Designing a minibinder against a putative phage DNA packaging protein

The target is a putative DNA packaging protein of the bacteriophage QLRG family, from the Terrabacteria group.

Target sequence: MVVTLEEAKLYLRVDGDEDDTLIANFINAAQELCEGILRYPLSEFIVIPEAVKQSMLYAIANLYEQRENMDMKSVIDVMTRLLFAYRKDGW

Starting binder sequence: SQEQLDDIRRRSQEALDFLRENRGNPEAADLLRRLEAILEQLEANLGSTQTVNAAVMALQGRIFRAQDIAARQ

Structure prediction before any mutation:
């Protein structure tokens, strides 16, 4: 488990359980994007690097903000920089 | 954000077309199923900004994976 529901809620400062299903959806979306950028699944890590976790939390926080014109390109750019050291050679 | 929706729909269709032509590859077949599910979720939830943004993010991730498969062919 890369980012737990509890970790995401702590990062977002969310109390209560009303948004649990929504936040779980955000965790899944963030993982999908992270794996897309890396071009391999996160299950390949024995220990999840802090940079990978931070990239996911960044994505989750952007989704939680509720902006209609969320800039996906900007989110991808930030995540790509955080994930730079973990990209496979020959990209 | 009608432009964003139109863009992700078009890119999703391109990825779907590629994956359907390559469903003999187990990785492509699995990705096809997952991409179809997310696209259906997107279309069912167009009234919720957070849900649309999450679906678009997930779709983008799977499109990157489809492009990686295509590049290795």
């Amino acid at each position: 488990m890369v980012v737990t529901l509890e970790e995401a809620k702590l990062y977002l400062r969310v109390d209560g359980d009303e948004d649990d299903t929504l936040i779980a959806n955000f965790i899944n979306a963030a993982q999908e994007l992270c794996e897309g950028i890396l071009r391999y699944p996160l299950s390949e890590f024995i220990v999840i690097p802090e940079a990978v976790k931070q990239s996911m939390l960044y994505a989750i926080a952007n989704l939680y903000e509720q902006r209609e014109n969320m800039d996906m390109k900007s989110v991808i750019d930030v995540m790509t920089r955080l994930l730079f050291a973990y990209r496979k050679d020959g990209w | 954000s009608q432009e964003q929706l139109d863009d992700i729909r078009r890119r999703s269709q391109e990825a779907l077309d590629f994956l359907r032509e390559n469903r003999g590859n187990p990785e492509a077949a699995d990705l096809l199923r997952r991409l179809e599910a997310i696209l259906e979720q997107l279309e069912a939830n167009l009234g919720s900004t957070q849900t649309v943004n999450a679906a678009v993010m997930a779709l983008q991730g799977r499109i990157f994976r489809a492009q990686d498969i295509a590049a290795r062919q």

All structures and outcomes here are model predictions, and none has been tested in an experiment.

1. Q50, on the binder's third helix, touches the target's L22, F26 and Q66 and hydrogen-bonds to the backbone of its Y64. Would Q50R help or hurt the predicted interaction? Neither, really, so the starting design remains the parent, the best design so far and the base for the next swap. Arginine keeps the hydrogen bond and the F26 contact, but trades L22 and Q66 for the target's Y64 and R67. Its positive charge lies near that of R67, which may cancel any benefit.

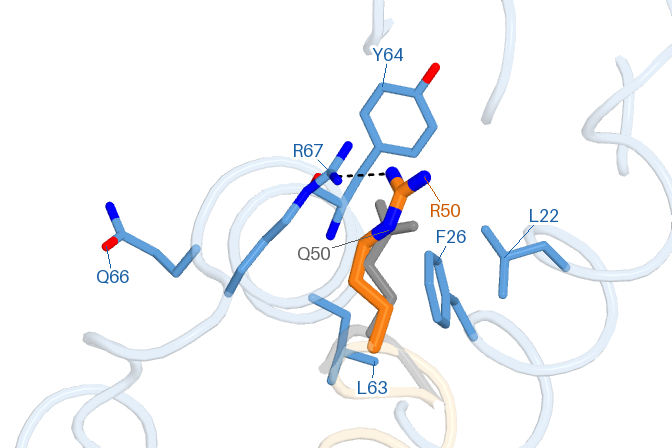
Q50R beside target L22, F26, Y64, Q66 and R67, with the old side chain in gray, the new one in orange and target residues in blue. In every panel, a dashed line is a polar contact in that particular model; the discussion ignores those that don't recur across predictions.

2. Binder R62, also on helix 3, forms a salt bridge with the target's E32. Before R62H goes on the order sheet, is it expected to hurt binding? No, it is predicted to help, and the swap joins the parent. Histidine still rests against E32, without the salt bridge. That charge pair is apparently dispensable, and a shorter side chain may fit more easily here.

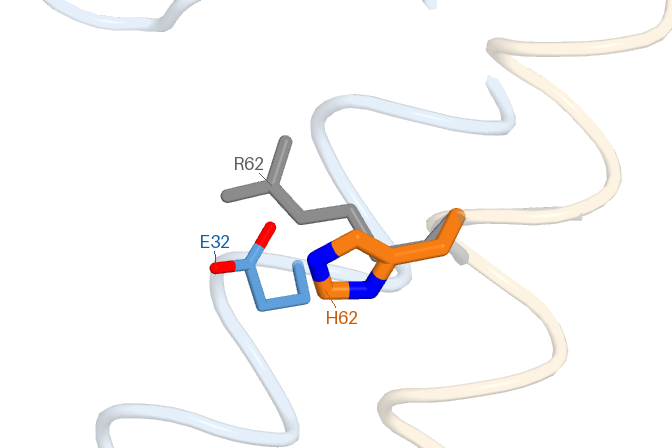
R62H next to target E32.

3. Binder A54 sits against the target's F26 and L63. Does the A54L variant gain or lose predicted affinity? It loses affinity, and the parent keeps alanine. Leucine touches the target's N25 and F26 but no longer L63. Binder Q4 gains a hydrogen bond to the backbone of target M72, while binder A58 loses target A29 and E32, and binder R65 loses target G36. The extra bulk probably nudges helix 3 out of its seat.

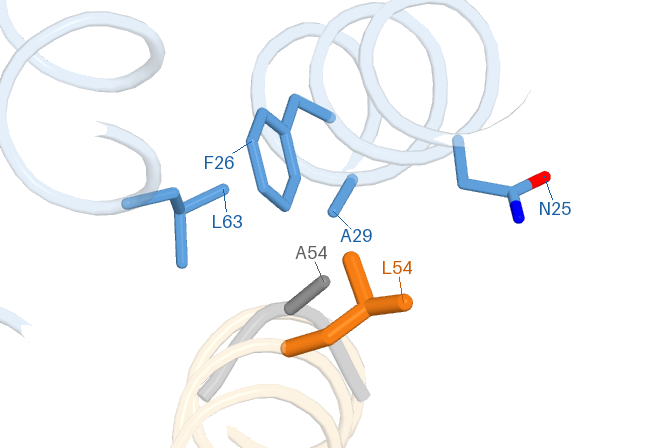
A54L among target N25, F26, A29 and L63.

4. Binder G61, on helix 3, only grazes the target's E32, L33 and G36. Does G61H reduce modelled binding? Yes, it does, so glycine stays. Histidine reaches the target's L33, G36 and I37, and contacts shift elsewhere. On helix 2, binder R34 gains a salt bridge to target E35 and binder I38 meets target E32. On helix 3, T49 moves from the target's E68 to its R67, Q50 loses target Q66, and M57 loses target A29. The binder seems to shift to make room for the ring.

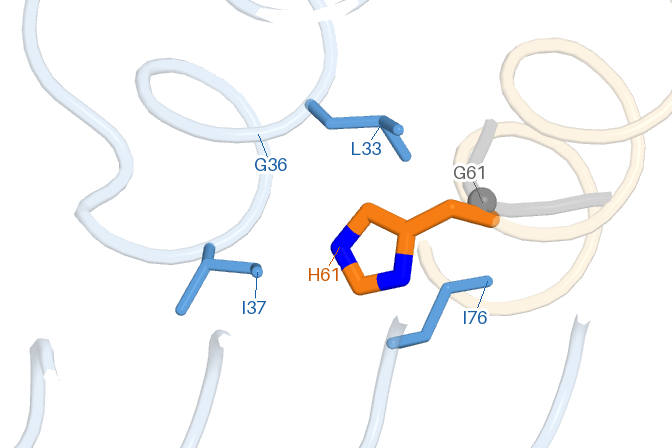
G61H near target L33, G36, I37 and I76, with the old binder laid onto the new pose.

5. Binder T51, early in helix 3, scarcely reaches the target's L22 and N25. What is the expected effect of T51Y on binding? It is expected to enhance binding, and the swap is carried forward. Tyrosine lies against both residues, while binder T49 and Q50 pick up target R67 and Q50 lets go of target Q66. The aromatic ring probably covers surface that threonine is too short to use.

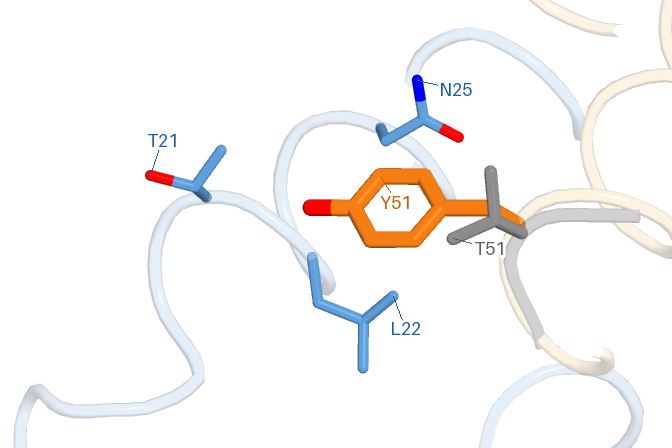
T51Y alongside target T21, L22 and N25.

6. This round returns to binder G61 and its faint contact with the target's E32, L33 and G36. Would G61E help or hurt the predicted interaction? It would hurt a great deal, and the parent is unchanged. The variant has no reliable modelled pose, so its contacts cannot be read. As with histidine, lack of room is a likely cause, perhaps made worse by a negative charge near the target's E32 and E35.

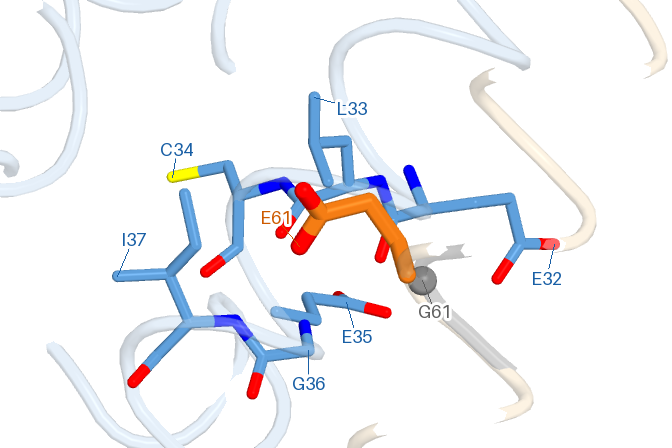
G61E laid onto the earlier design's pose, near target E32, L33, E35, G36 and I37.

7. Binder H62 leans on the target's E32. Before H62D is ordered, should we expect binding to suffer? No, predicted binding improves, and aspartate enters the parent. It places a negative charge close to E32, which would ordinarily be unfavorable, while binder R65 gains a contact with target E35. The contacts at position 62 do not explain the gain. A preference for shorter or less positive side chains would fit all three residues seen here, but that is only an inference.

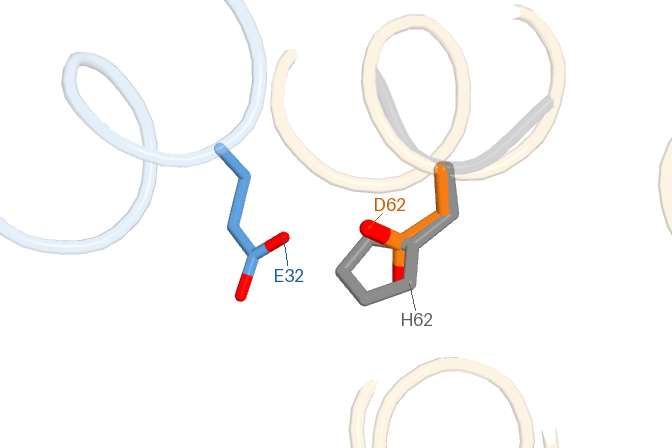
H62D next to target E32.

8. Binder T49, near the start of helix 3, touches R67 and E68 in a target loop. Does the T49A variant gain or lose affinity? Neither; computed affinity is about the same, and the parent keeps threonine. Alanine touches the same two residues, suggesting that threonine's hydroxyl and branch add little.

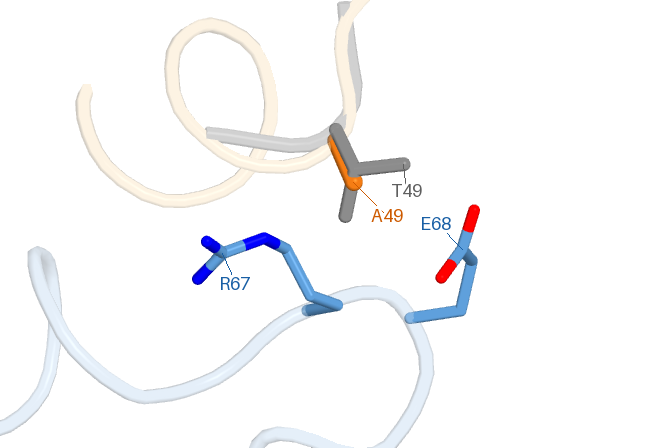
T49A beside target R67 and E68.

9. The methyl group of binder A54 is still tucked against the target's F26 and L63. Does A54V reduce predicted binding? Yes, and the swap is dropped. Like leucine, valine meets the target's N25 and F26 and misses L63. Binder Q50 also loses target F26, and binder R65 loses target E35. Even a modest increase in size seems too much for this site.

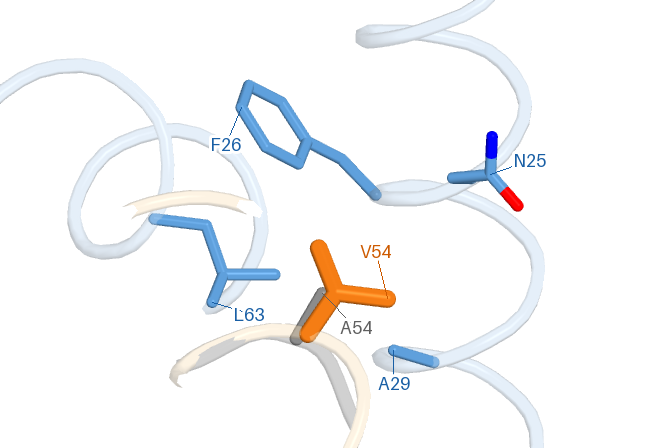
A54V among target N25, F26, A29 and L63.

10. Binder N53, on helix 3, hydrogen-bonds to the backbone of target R67 and touches target M70. In short, what should N53Y do to binding? It is expected to diminish it, so asparagine stays. Tyrosine keeps M70 but gives up the hydrogen bond, and binder T49 loses target E68. Asparagine probably anchors this target loop in a way the large ring cannot.

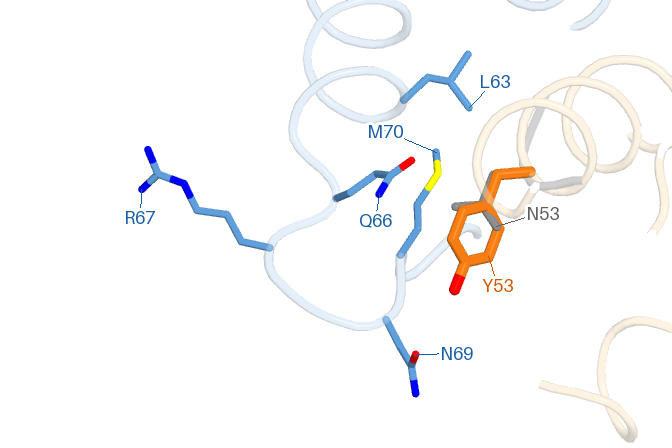
N53Y near target L63, Q66, R67 and M70.

11. Binder Q60, midway along helix 3, contacts the target's L33 and I76. Would Q60M help or hurt the modelled interaction? It makes little difference, and the parent retains glutamine. Methionine touches I76 but not L33, so any benefit of a more hydrophobic side chain may be offset by the lost contact.

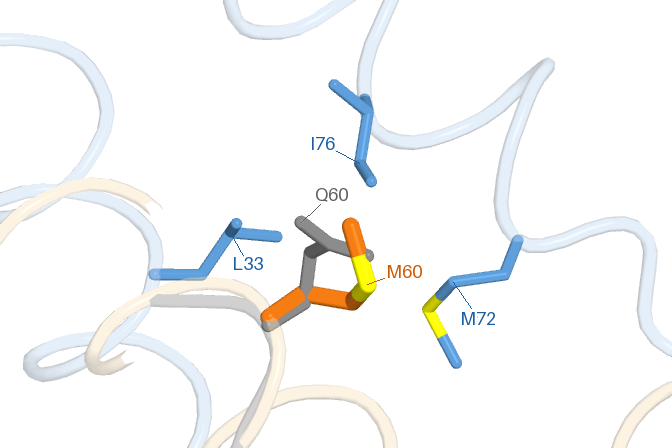
Q60M with target L33, M72 and I76.

12. Binder I38, on helix 2, rests against the target's E32. If I38V goes on the order sheet, does binding suffer? No, the prediction is essentially neutral, and the parent stands. The shorter valine hardly reaches E32, but binder R34 now lies against that residue and forms a salt bridge with target E35, which may compensate.

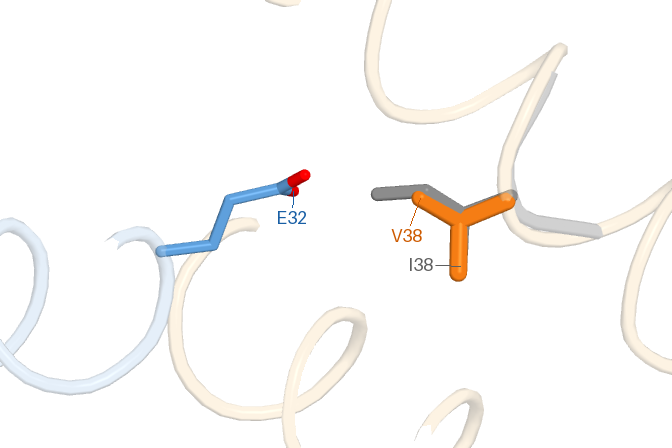
I38V next to target E32.

13. Binder E36, also on helix 2, makes no lasting contact with the target. Does the E36L variant gain or lose affinity? Neither; predicted affinity is about level, and the swap is not kept. Leucine also stays clear of the target, so this position probably has little say in the interaction.

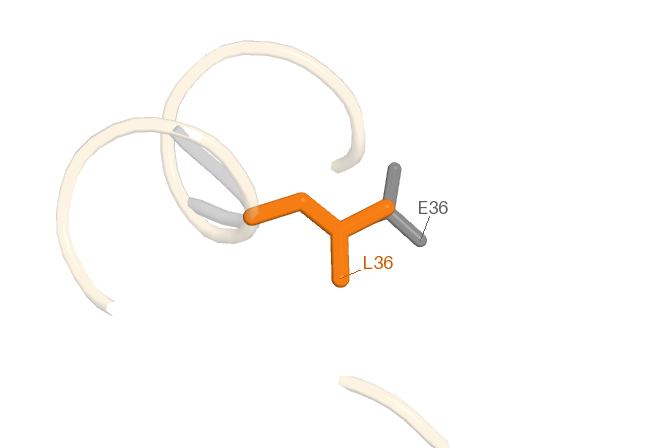
E36L, with no target residue close enough to be drawn.

14. This round revisits binder T49, which touches the target's R67 and E68. Does T49H reduce binding? No, modelled binding holds, though without a gain the parent stays as it is. Histidine keeps both contacts, while binder Q50 loses target R67. Together with the alanine result, this suggests that the end of the helix accepts both small and larger side chains.

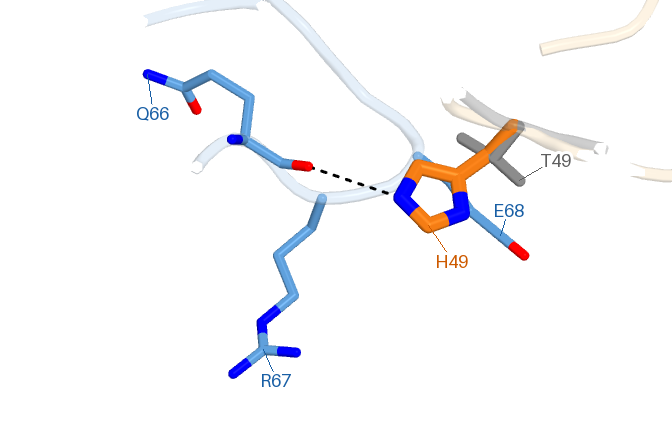
T49H beside target Q66, R67 and E68.

15. Binder F64, late in helix 3, covers the target's L33, G36, I37 and I76. What is the expected effect of F64L on binding? Essentially none, and phenylalanine remains. Leucine keeps only G36 and I37, while binder R34 settles against target E32. A smaller hydrophobic side chain appears to be enough here.

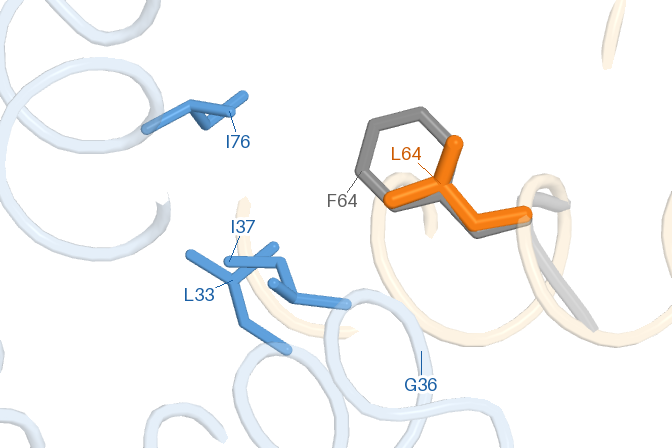
F64L among target L33, G36, I37 and I76.

16. Binder N53 still touches target M70 and hydrogen-bonds to the backbone of target R67. Would N53I help or hurt the predicted interaction? It would hurt, and the swap is discarded. Isoleucine contacts the target's L63 and M70, but its side chain cannot make the hydrogen bond, and binder T49 again loses target E68. Two differently shaped replacements share these losses, which points to the hydrogen bond as the likely reason.

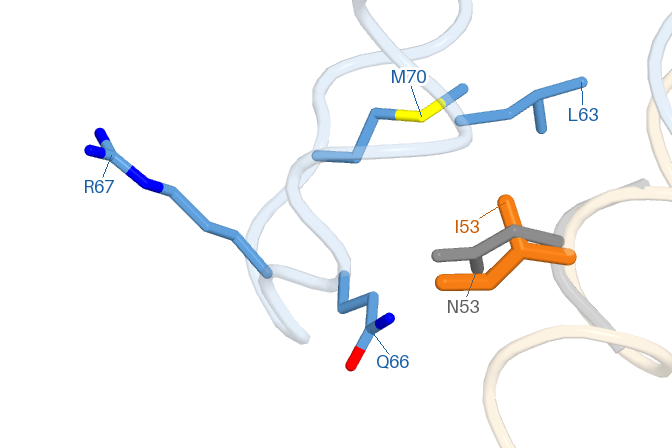
N53I near target L63, Q66, R67 and M70.

The best design overall is the parent from round 7, which differs from the start by T51Y and R62D, the latter reached by way of histidine. It is predicted to bind far better than the starting design, and its interface is modelled with confidence.

Final binder sequence: SQEQLDDIRRRSQEALDFLRENRGNPEAADLLRRLEAILEQLEANLGSTQYVNAAVMALQGDIFRAQDIAARQ

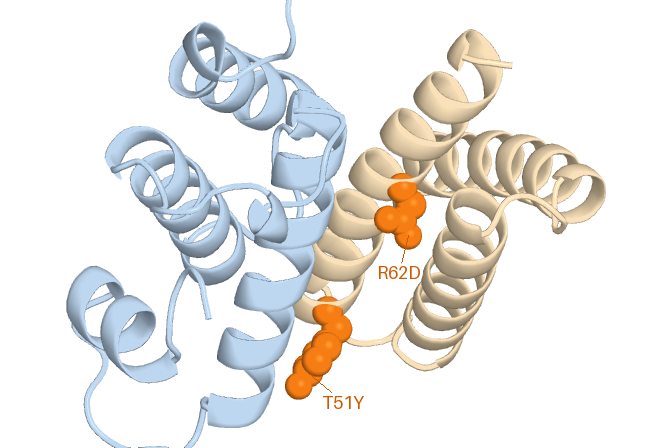
The whole final complex, with the target in pale blue, the binder in pale orange and the side chains that differ from the start as orange spheres.

Against this target, the predictions favor a closely seated helix 3 with a hydrophobic center. Binder M57 lies among the target's A29, L33, A59, L63 and M72, flanked by binder V56 and A58. Further along, binder R65 and D68 meet target R39, with D68 forming a salt bridge. None of these positions is varied, so their importance is inferred from contacts alone.

On the binder, the predictions favor tyrosine at 51 to cover target L22 and N25, asparagine at 53 to hydrogen-bond to the target loop, alanine at 54 and glycine at 61. At 62 they prefer aspartate to histidine, and histidine to arginine, despite the nearby target E32. Either phenylalanine or leucine serves at 64, and the swaps tried at 36, 38, 49, 50 and 60 change little. The predictions argue against adding bulk at 54 or 61, above all glutamate at 61, and against trading the hydrogen bond at 53 for hydrophobic contact.